Designing a minibinder against a bacterial glyoxalase

The most distinctive residue of this site is a proline in a loop of the target, a bacterial glyoxalase. A glutamate comes just before it, and an alanine and an arginine follow. Greasy surface and charge therefore lie side by side, and a binder has to deal with both.

Target sequence, possibly one domain of the enzyme: MRIGFVRVFVSDFKKSIEFYTRTLGMELDYTDGCYWAQFKSGDDVSLAIESCEPARMEEGSKLVGRFVGVTLLVEDISKTYTQLCDKQVEFTGPPEKQSWGGTLAHFKDPSGNVLTIMESKS
Starting binder, 68 residues: GELERKIEAAAREVYPKYAERAINYYLQAIESSPEIRAFFERAFRETDSPKEIFDAYYAWRRARPGYR

Co-folded model of the target and the binder:
Amino acid sequence: MRIGFVRVFVSDFKKSIEFYTRTLGMELDYTDGCYWAQFKSGDDVSLAIESCEPARMEEGSKLVGRFVGVTLLVEDISKTYTQLCDKQVEFTGPPEKQSWGGTLAHFKDPSGNVLTIMESKS
Amino acid sequence: GELERKIEAAAREVYPKYAERAINYYLQAIESSPEIRAFFERAFRETDSPKEIFDAYYAWRRARPGYR
């Protein structure tokens, strides 16, 4: 067995597609209607966004707008942070160095999901 | 137009707690696919029950090739 996807549940599919492609710069790989989109990751695990069906929204509300545990690696976190702030992305705080040595910042997608950028200079 | 108004009214009736999310979901669905738009146009002509229309939609969609 292997990890195939990390699924991020969204409340507005069209707005989310625009965010992950145009704002974050991810490349769209495949879509299925307004329910599913997956983004290219080279040899890595694919990130996907998935709409919550109305019939399941009572339970689905617990899956939308959460800390999703997705960390995106960037070469220059200060530059990326500034660029995303200029595009009106909501960060919970500026990039901060952690006790273990990594530098992180957290941001919200249009559905209130929280993702992380981390500096990884190559 | 007319279909969008029928969908909005039906979604508010069936999903009152999540009405705006449900409306947005269905409007994006009909915008994304002529087949989905045609399904709802036919369903509203043939059935007076909004709940039955949405239940039939999910059954129809799940039966289609490539459903995830």
């Amino acid at each position: 067995m292997r990890i195939g996807f990390v699924r991020v549940f969204v409340s507005d599919f069209k707005k989310s597609i625009e965010f992950y492609t145009r704002t974050l710069g991810m490349e769209l790989d495949y879509t299925d209607g307004c329910y599913w989109a997956q983004f290219k990751s080279g040899d890595d695990v694919s990130l996907a966004i998935e709409s919550c069906e109305p019939a399941r929204m009572e339970e689905g509300s617990k899956l939308v707008g959460r800390f999703v545990g997705v960390t995106l690696l960037v070469e220059d976190i200060s530059k990326t942070y500034t660029q995303l702030c200029d595009k009106q992305v909501e960060f919970t705080g500026p990039p901060e160095k952690q006790s273990w040595g990594g530098t992180l910042a957290h941001f919200k997608d249009p559905s209130g999901n929280v993702l992380t950028i981390m500096e990884s200079k190559s | 137009g007319e279909l969008e108004r029928k969908i909005e009214a039906a979604a508010r009736e069936v999903y009152p707690k999540y009405a705006e999310r449900a409306i947005n979901y269905y409007l994006q669905a009909i915008e994304s696919s002529p087949e989905i738009r045609a399904f709802f146009e036919r369903a509203f002509r043939e059935t007076d029950s909004p709940k039955e229309i949405f239940d039939a939609y999910y059954a129809w969609r799940r039966a289609r090739p490539g459903y995830r």

The proline is Pro54 of the target. In the starting model, Tyr15, Ala22, Tyr25 and Tyr26 of the binder all rested against it. Around this center, binder Lys17 formed a salt bridge with target Glu58, binder Gln28 hydrogen-bonded near target Asp12, and binder Arg61 and Arg62 paired with target Glu53. At the far edge, the binder's last residue, Arg68, lay against target Trp36. Every structure and every ranking here was computed by a prediction model, and none has been tested in the laboratory. Each mutant is compared with the reference, meaning the best design up to that point.

The first mutant carried Tyr25Lys, in the binder's second helix, and was inferior to the starting design by the score, so the reference stayed as it was. Tyr25 had lain across target Tyr35, Ser51, Cys52, Glu53 and Pro54. With lysine the model could not place the binder reliably, so there are no new contacts to compare. The likely problem is the loss of a broad aromatic ring from a largely uncharged patch.

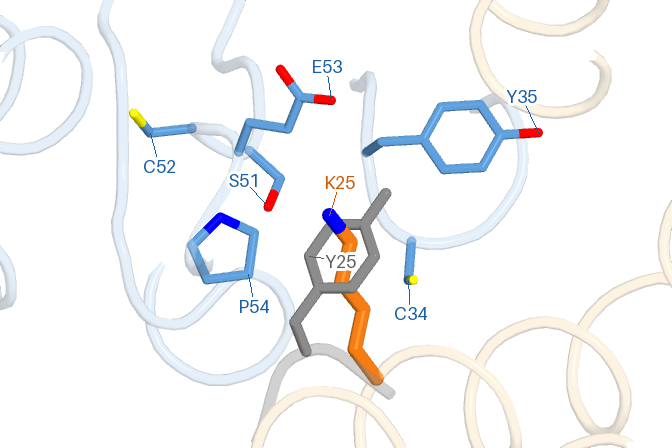
Tyr25Lys, with the old side chain in gray, the new one in orange and target residues including Tyr35, Glu53 and Pro54 in blue. The close-ups each come from a single predicted structure, whose polar contacts are dashed; the text goes by what most predictions agree on, which may be fewer bonds.

Tyr25Glu put the opposite charge at the same position, and predicted binding was again reduced. The reference was kept. The tyrosine's contacts were those just described, and once more the model gave no dependable placement. Since a positive and a negative side chain both lost here, the missing ring is a likelier common cause than the sign of the charge.

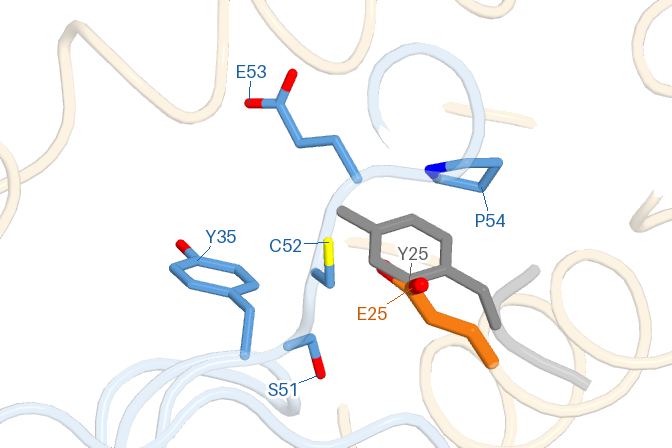
Tyr25Glu, shown with target Tyr35, Ser51, Cys52, Glu53 and Pro54.

The next mutant combined Tyr15Val/Tyr25Ser/Tyr58Lys/Arg61Glu. It was inferior by the score and was not carried forward. In the reference, Tyr15 touched target Pro54 and Ala55, Tyr58 in the fourth helix touched Glu53 and Ala55, and Arg61, one turn further on, held Glu53 in a salt bridge. The mutant had no reliable placement. Serine also lacks the ring of Tyr25, which may have contributed, but four simultaneous changes cannot be separated.

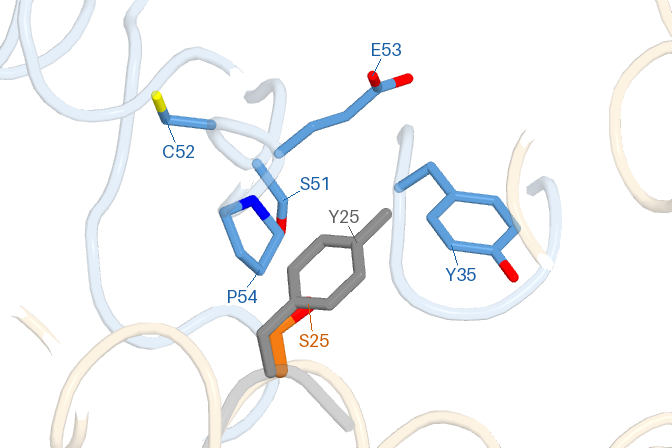
Tyr25Ser, laid onto the earlier design's pose, with target Tyr35, Ser51, Cys52, Glu53 and Pro54.

Arg68Lys, at the binder's C-terminal end, left predicted binding about unchanged, and the reference stood. Arginine had rested against target Trp36, while lysine reached both Trp36 and Tyr30. Both side chains are long and positively charged, which probably explains why the exchange mattered so little.

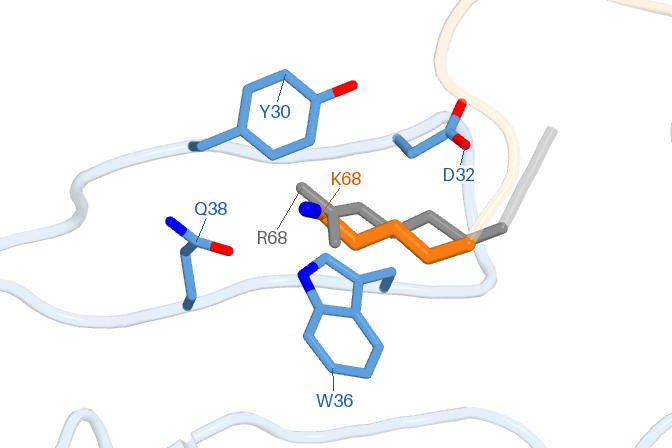
Arg68Lys, shown with target Tyr30, Asp32, Trp36 and Gln38.

Arg21Tyr, one turn before Tyr25 on the second helix, was superior by the score and became the new reference. Arg21 had lain against target Ser11 and Met57 with no acidic partner. Tyr21 kept those two neighbors, added Cys52 and Pro54, and hydrogen-bonded to the backbone of Cys52. Nearby, Tyr18 gained contact and a hydrogen bond with target Ser61, though the salt bridge from Arg61 to Glu53 was lost. An aromatic side chain probably suits this mostly uncharged surface better than an unpaired charge.

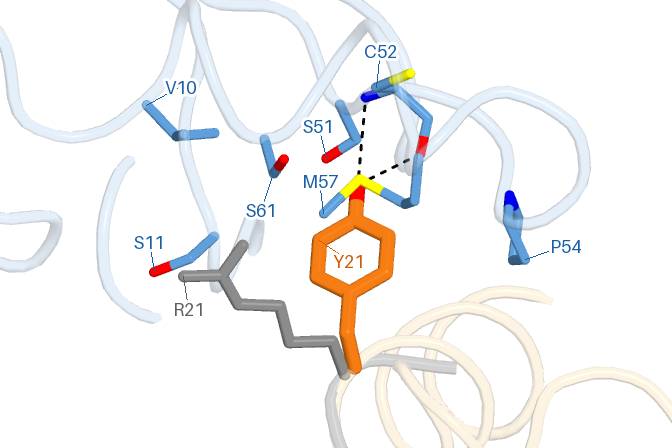
Arg21Tyr, shown with target residues including Ser11, Cys52, Pro54 and Met57.

A mutant with Ala22Trp/Ser32Thr/Gly66Tyr/Arg68Met followed, with a large predicted loss, and the reference was retained. Ala22 had sat against target Pro54, and Ser32 had only grazed Gly33 and Cys34. In the C-terminal loop, the backbone of Gly66 hydrogen-bonded to target Tyr30, while Arg68 lay on Tyr30 and Trp36 and its backbone bonded to Asp32. No reliable placement was found for the mutant. Tryptophan is far bulkier than alanine and may not fit beside Pro54, but the combination does not show which replacement did the damage.

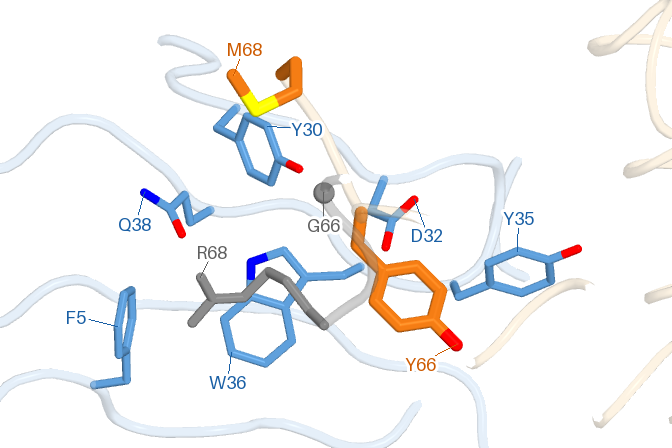
Arg68Met and Gly66Tyr, laid onto the earlier design's pose, with target residues including Tyr30, Asp32 and Trp36.

With Tyr58Asp, in the fourth helix, predicted binding was improved, and this mutant became the reference. Tyr58 had been in contact with target Glu53. Asp58 stayed in contact with it, which places two negative charges close together and would not by itself be expected to help. Arg61 did regain its salt bridge with Glu53, and that may offset the repulsion, but the contacts explain the gain only in part.

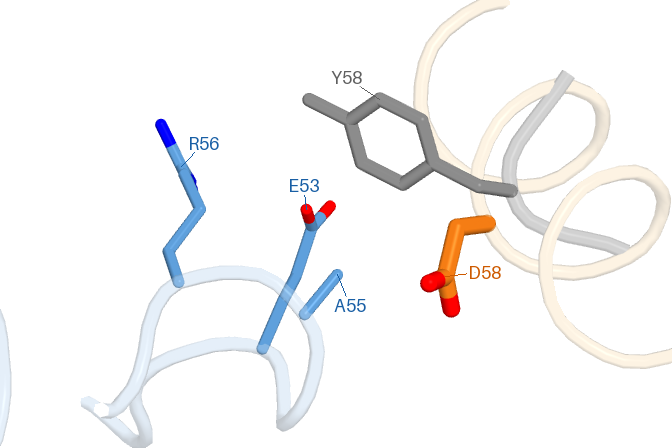
Tyr58Asp, shown with target Glu53, Ala55 and Arg56.

Arg68Lys was then made again in this new background, and by the score it was on a par with the reference, which did not change. Here Arg68 had come only marginally near target Phe5, whereas Lys68 settled against Tyr30 and Trp36. The added contact brought no predicted benefit, and the contacts do not say why.

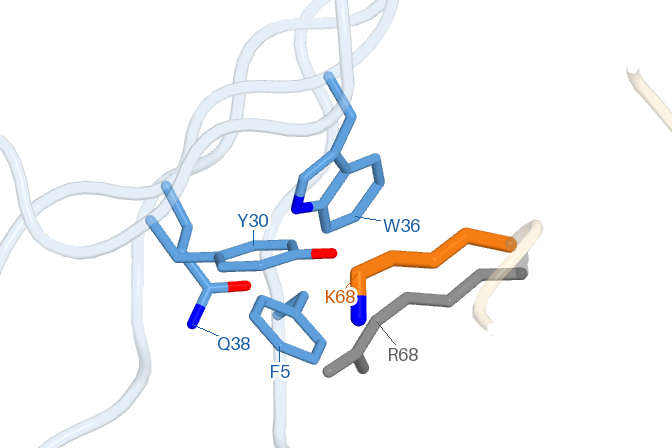
Arg68Lys in the newer background, shown with target Phe5, Tyr30, Trp36 and Gln38.

Glu31Gln, in the second helix, made no real difference to predicted binding, and the reference was kept. Glu31 had formed a salt bridge with target Lys14, and Gln31 replaced it with a hydrogen bond to the same residue. A neutral polar group apparently serves about as well as a charged one here.

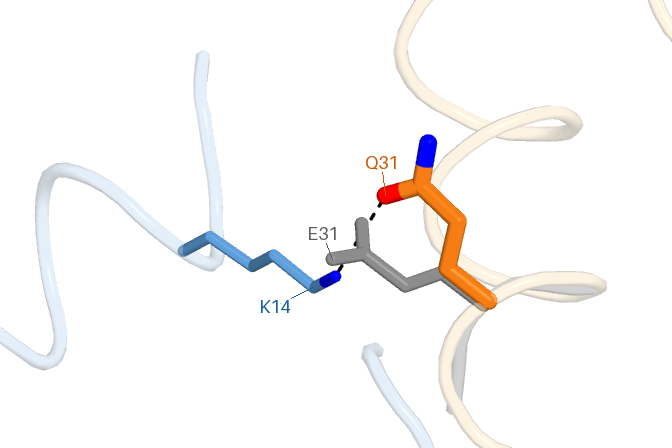
Glu31Gln, shown with target Lys14.

Lys17Met, in the loop before the second helix, brought a large predicted loss and was not adopted. Lys17 had paired with target Glu58, whereas Met17 held no lasting contact with the target. Contacts shifted elsewhere too: Tyr15 moved onto Glu58, but Arg61 lost its salt bridge with Glu53. Methionine cannot neutralize an acidic partner, which is the simplest explanation for the drop.

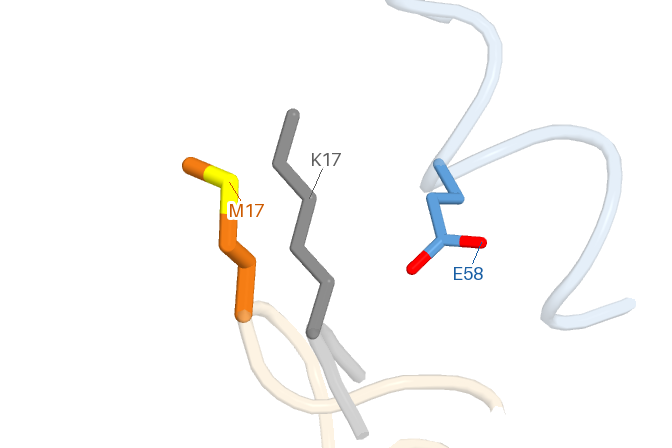
Lys17Met, shown with target Glu58.

Ser32Phe, further along the second helix, was neither better nor worse to any meaningful degree, and the reference stayed. Serine had just brushed target Gly33 and Cys34, while phenylalanine lay against Gly33. Glycine has no side chain to offer a large ring, so little may have been gained from the added bulk.

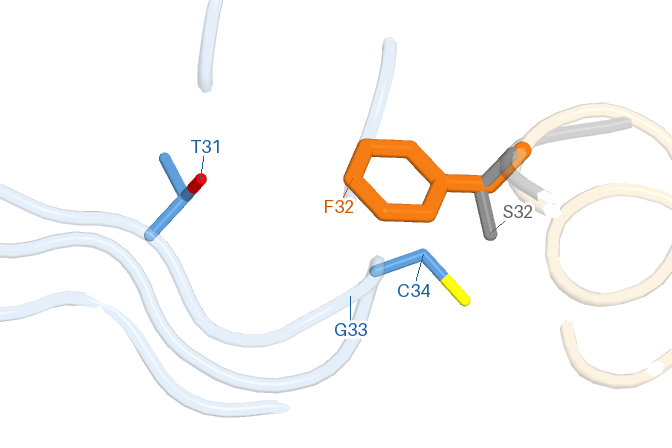
Ser32Phe, shown with target Thr31, Gly33 and Cys34.

Gln28Leu, in the same helix, was inferior by the score, leaving the reference in place. Gln28 had hydrogen-bonded to target Asp12 and to the backbone of Lys14 while touching Lys14 and Cys34. Leu28 touched Phe13, Lys14 and Cys34 but made no hydrogen bonds. Its nonpolar side chain cannot replace them, and the extra contact with Phe13 evidently did not compensate in the prediction.

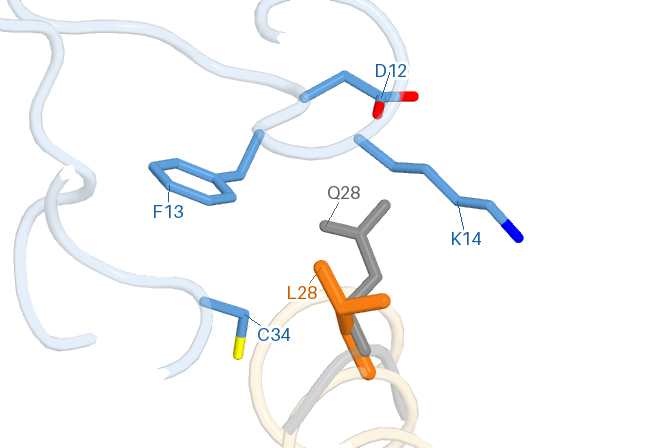
Gln28Leu, shown with target Asp12, Phe13, Lys14 and Cys34.

Glu31Gln/Ile36Ser/Tyr67Ala/Arg68Lys were made together, giving a predicted gain and a new reference. Gln31 exchanged a salt bridge with target Lys14 for a hydrogen bond. Position 36, in the third helix, went from no lasting contact to a faint one with Tyr35, and position 67 had only light contacts before and after. Lys68 now lay on Tyr30, Asp32 and Trp36, with its backbone bonded to Asp32. Arg64 gained a salt bridge with Asp32, and the backbone of Gly66 a hydrogen bond to Tyr30. This firmer hold around acidic Asp32 may account for the gain. Glu31Gln and Arg68Lys had each been neutral alone, so the benefit may depend on Ile36Ser, Tyr67Ala or the combination.

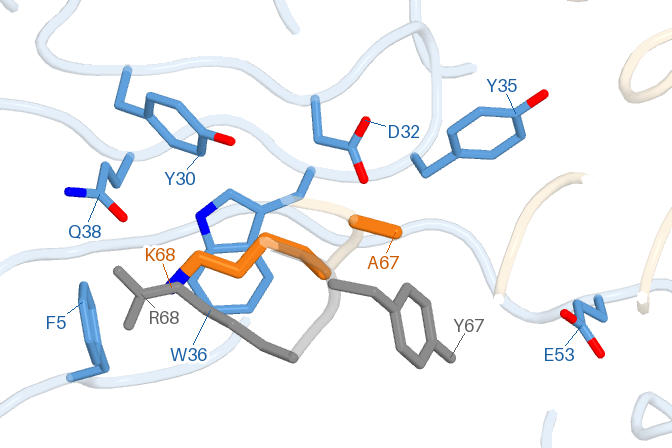
Arg68Lys and Tyr67Ala, shown with target residues including Tyr30, Asp32, Trp36 and Glu53.

Tyr18Ile, beside Lys17 in the loop, reduced predicted binding, and the reference was unchanged. Tyr18 had touched target Met57, Glu58 and Ser61, with hydrogen bonds to Ser61 and to the backbone of Met57. Ile18 touched only Pro54 and Met57. The salt bridge from Lys17 to Glu58 and the hydrogen bond from Asn24 to Asp12 also disappeared. Isoleucine is greasy enough for Met57 but has no polar group to replace the tyrosine's hydroxyl.

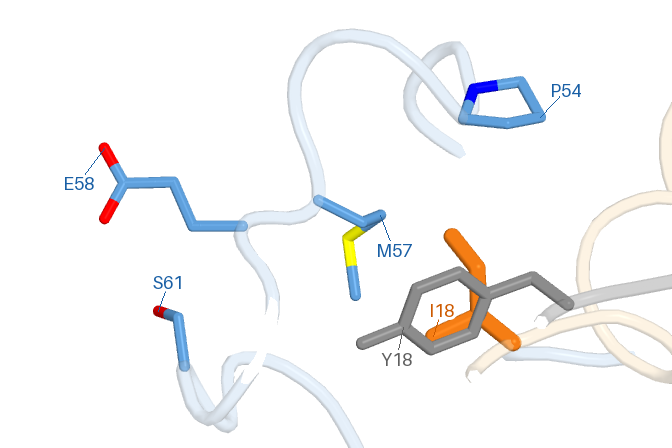
Tyr18Ile, shown with target Pro54, Met57, Glu58 and Ser61.

The mutant Tyr21Glu/Gln28Asn/Asp58Tyr/Lys68Arg was far inferior by the score, and the reference held. Glu21 kept target Ser11 and Met57 but lost Cys52, Pro54 and the backbone hydrogen bond. Asn28 kept only Cys34. Tyr58 touched and hydrogen-bonded to Glu53, and Arg68 still met Asp32 and Trp36. The Lys17 salt bridge with Glu58 vanished as well. A charged side chain in place of Tyr21 is a plausible contributor, but the shares cannot be divided.

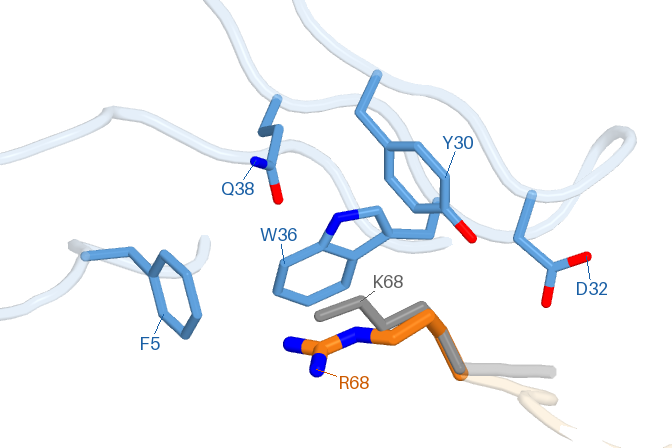
Lys68Arg, shown with target Phe5, Tyr30, Asp32, Trp36 and Gln38.

Gln31Asn/Ser36Asn/Asp58Glu/Lys68Glu likewise gave a much lower predicted ranking and left the reference as it was. Asn31 lost contact with target Lys14, Asn36 gained a hydrogen bond to Tyr35, and Glu58 stayed close to Glu53 much as Asp58 had. Glu68 kept only a slight contact with Asp32, and Lys17 again lost Glu58. Repulsion between Glu68 and Asp32 may be part of the cause, though no single replacement was isolated.

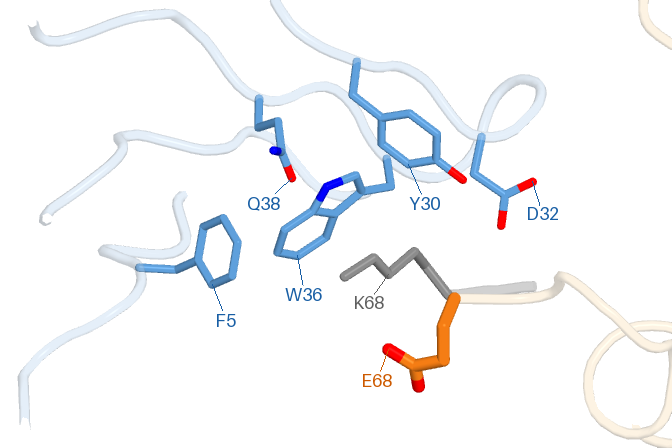
Lys68Glu, shown with target Phe5, Tyr30, Asp32, Trp36 and Gln38.

Ile53Val, in the fourth helix, left predicted binding essentially the same, and the reference was retained. Neither side chain had lasting contact with the target. The replacement removes very little bulk, in keeping with the flat result.

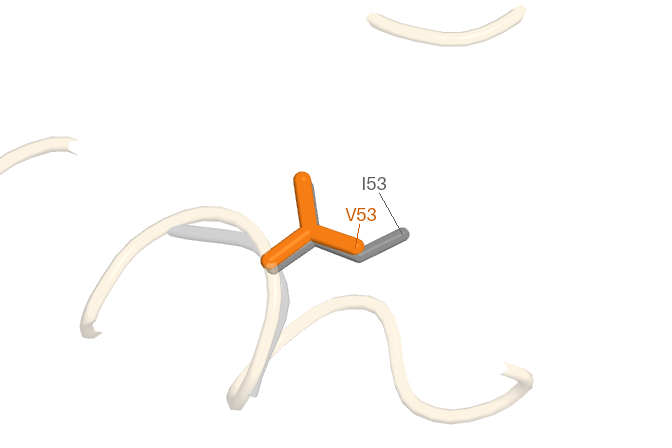
Ile53Val, with no target residue close enough to be drawn.

The best design overall was therefore the one carrying Arg21Tyr, Glu31Gln, Ile36Ser, Tyr58Asp, Tyr67Ala and Arg68Lys, and it ranked far above the starting design in the predictions.

Final binder: GELERKIEAAAREVYPKYAEYAINYYLQAIQSSPESRAFFERAFRETDSPKEIFDAYDAWRRARPGAK

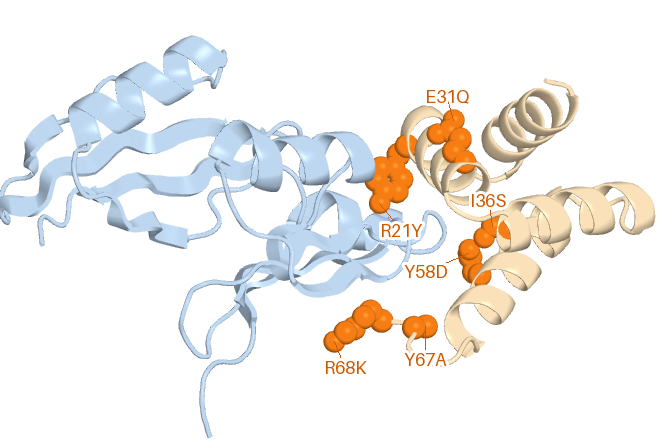
The whole final complex, with the target in pale blue, the binder in pale orange and the side chains that differ from the start as orange spheres.

For this target, the predictions favor a binder whose second helix sets aromatic side chains against the Pro54 loop. Tyrosine at binder position 25 is the clearest case, since lysine and glutamate each lost there alone and serine lost in a combination. Tyrosine at 21 was preferred to arginine, and glutamate there appeared only in a losing combination. Just before the helix, position 18 favors a tyrosine, which can both touch Met57 and hydrogen-bond, and position 17 favors a lysine to pair with Glu58.

Position 28 calls for glutamine's hydrogen bonds near Asp12 and Lys14, which leucine could not supply. At 31, glutamate and glutamine were equivalent partners for Lys14. At 68, lysine and arginine were interchangeable when tested alone, while methionine and glutamate were seen only in losing combinations. Aspartate at 58 was preferred to tyrosine, though its closeness to Glu53 leaves the reason open. Arg61 and Arg62 offer positive charge to Glu53, but neither was tested alone.

The predictions advise against giving up the ring at 25, the positive charge at 17 or the hydrogen-bonding groups at 18 and 28. More tentatively, they caution against a bulky residue at 22 beside Pro54 and a negative charge at 68 near Asp32. Positions 32 and 53 tolerated the single changes tried, so they seem less likely places to look for improvement.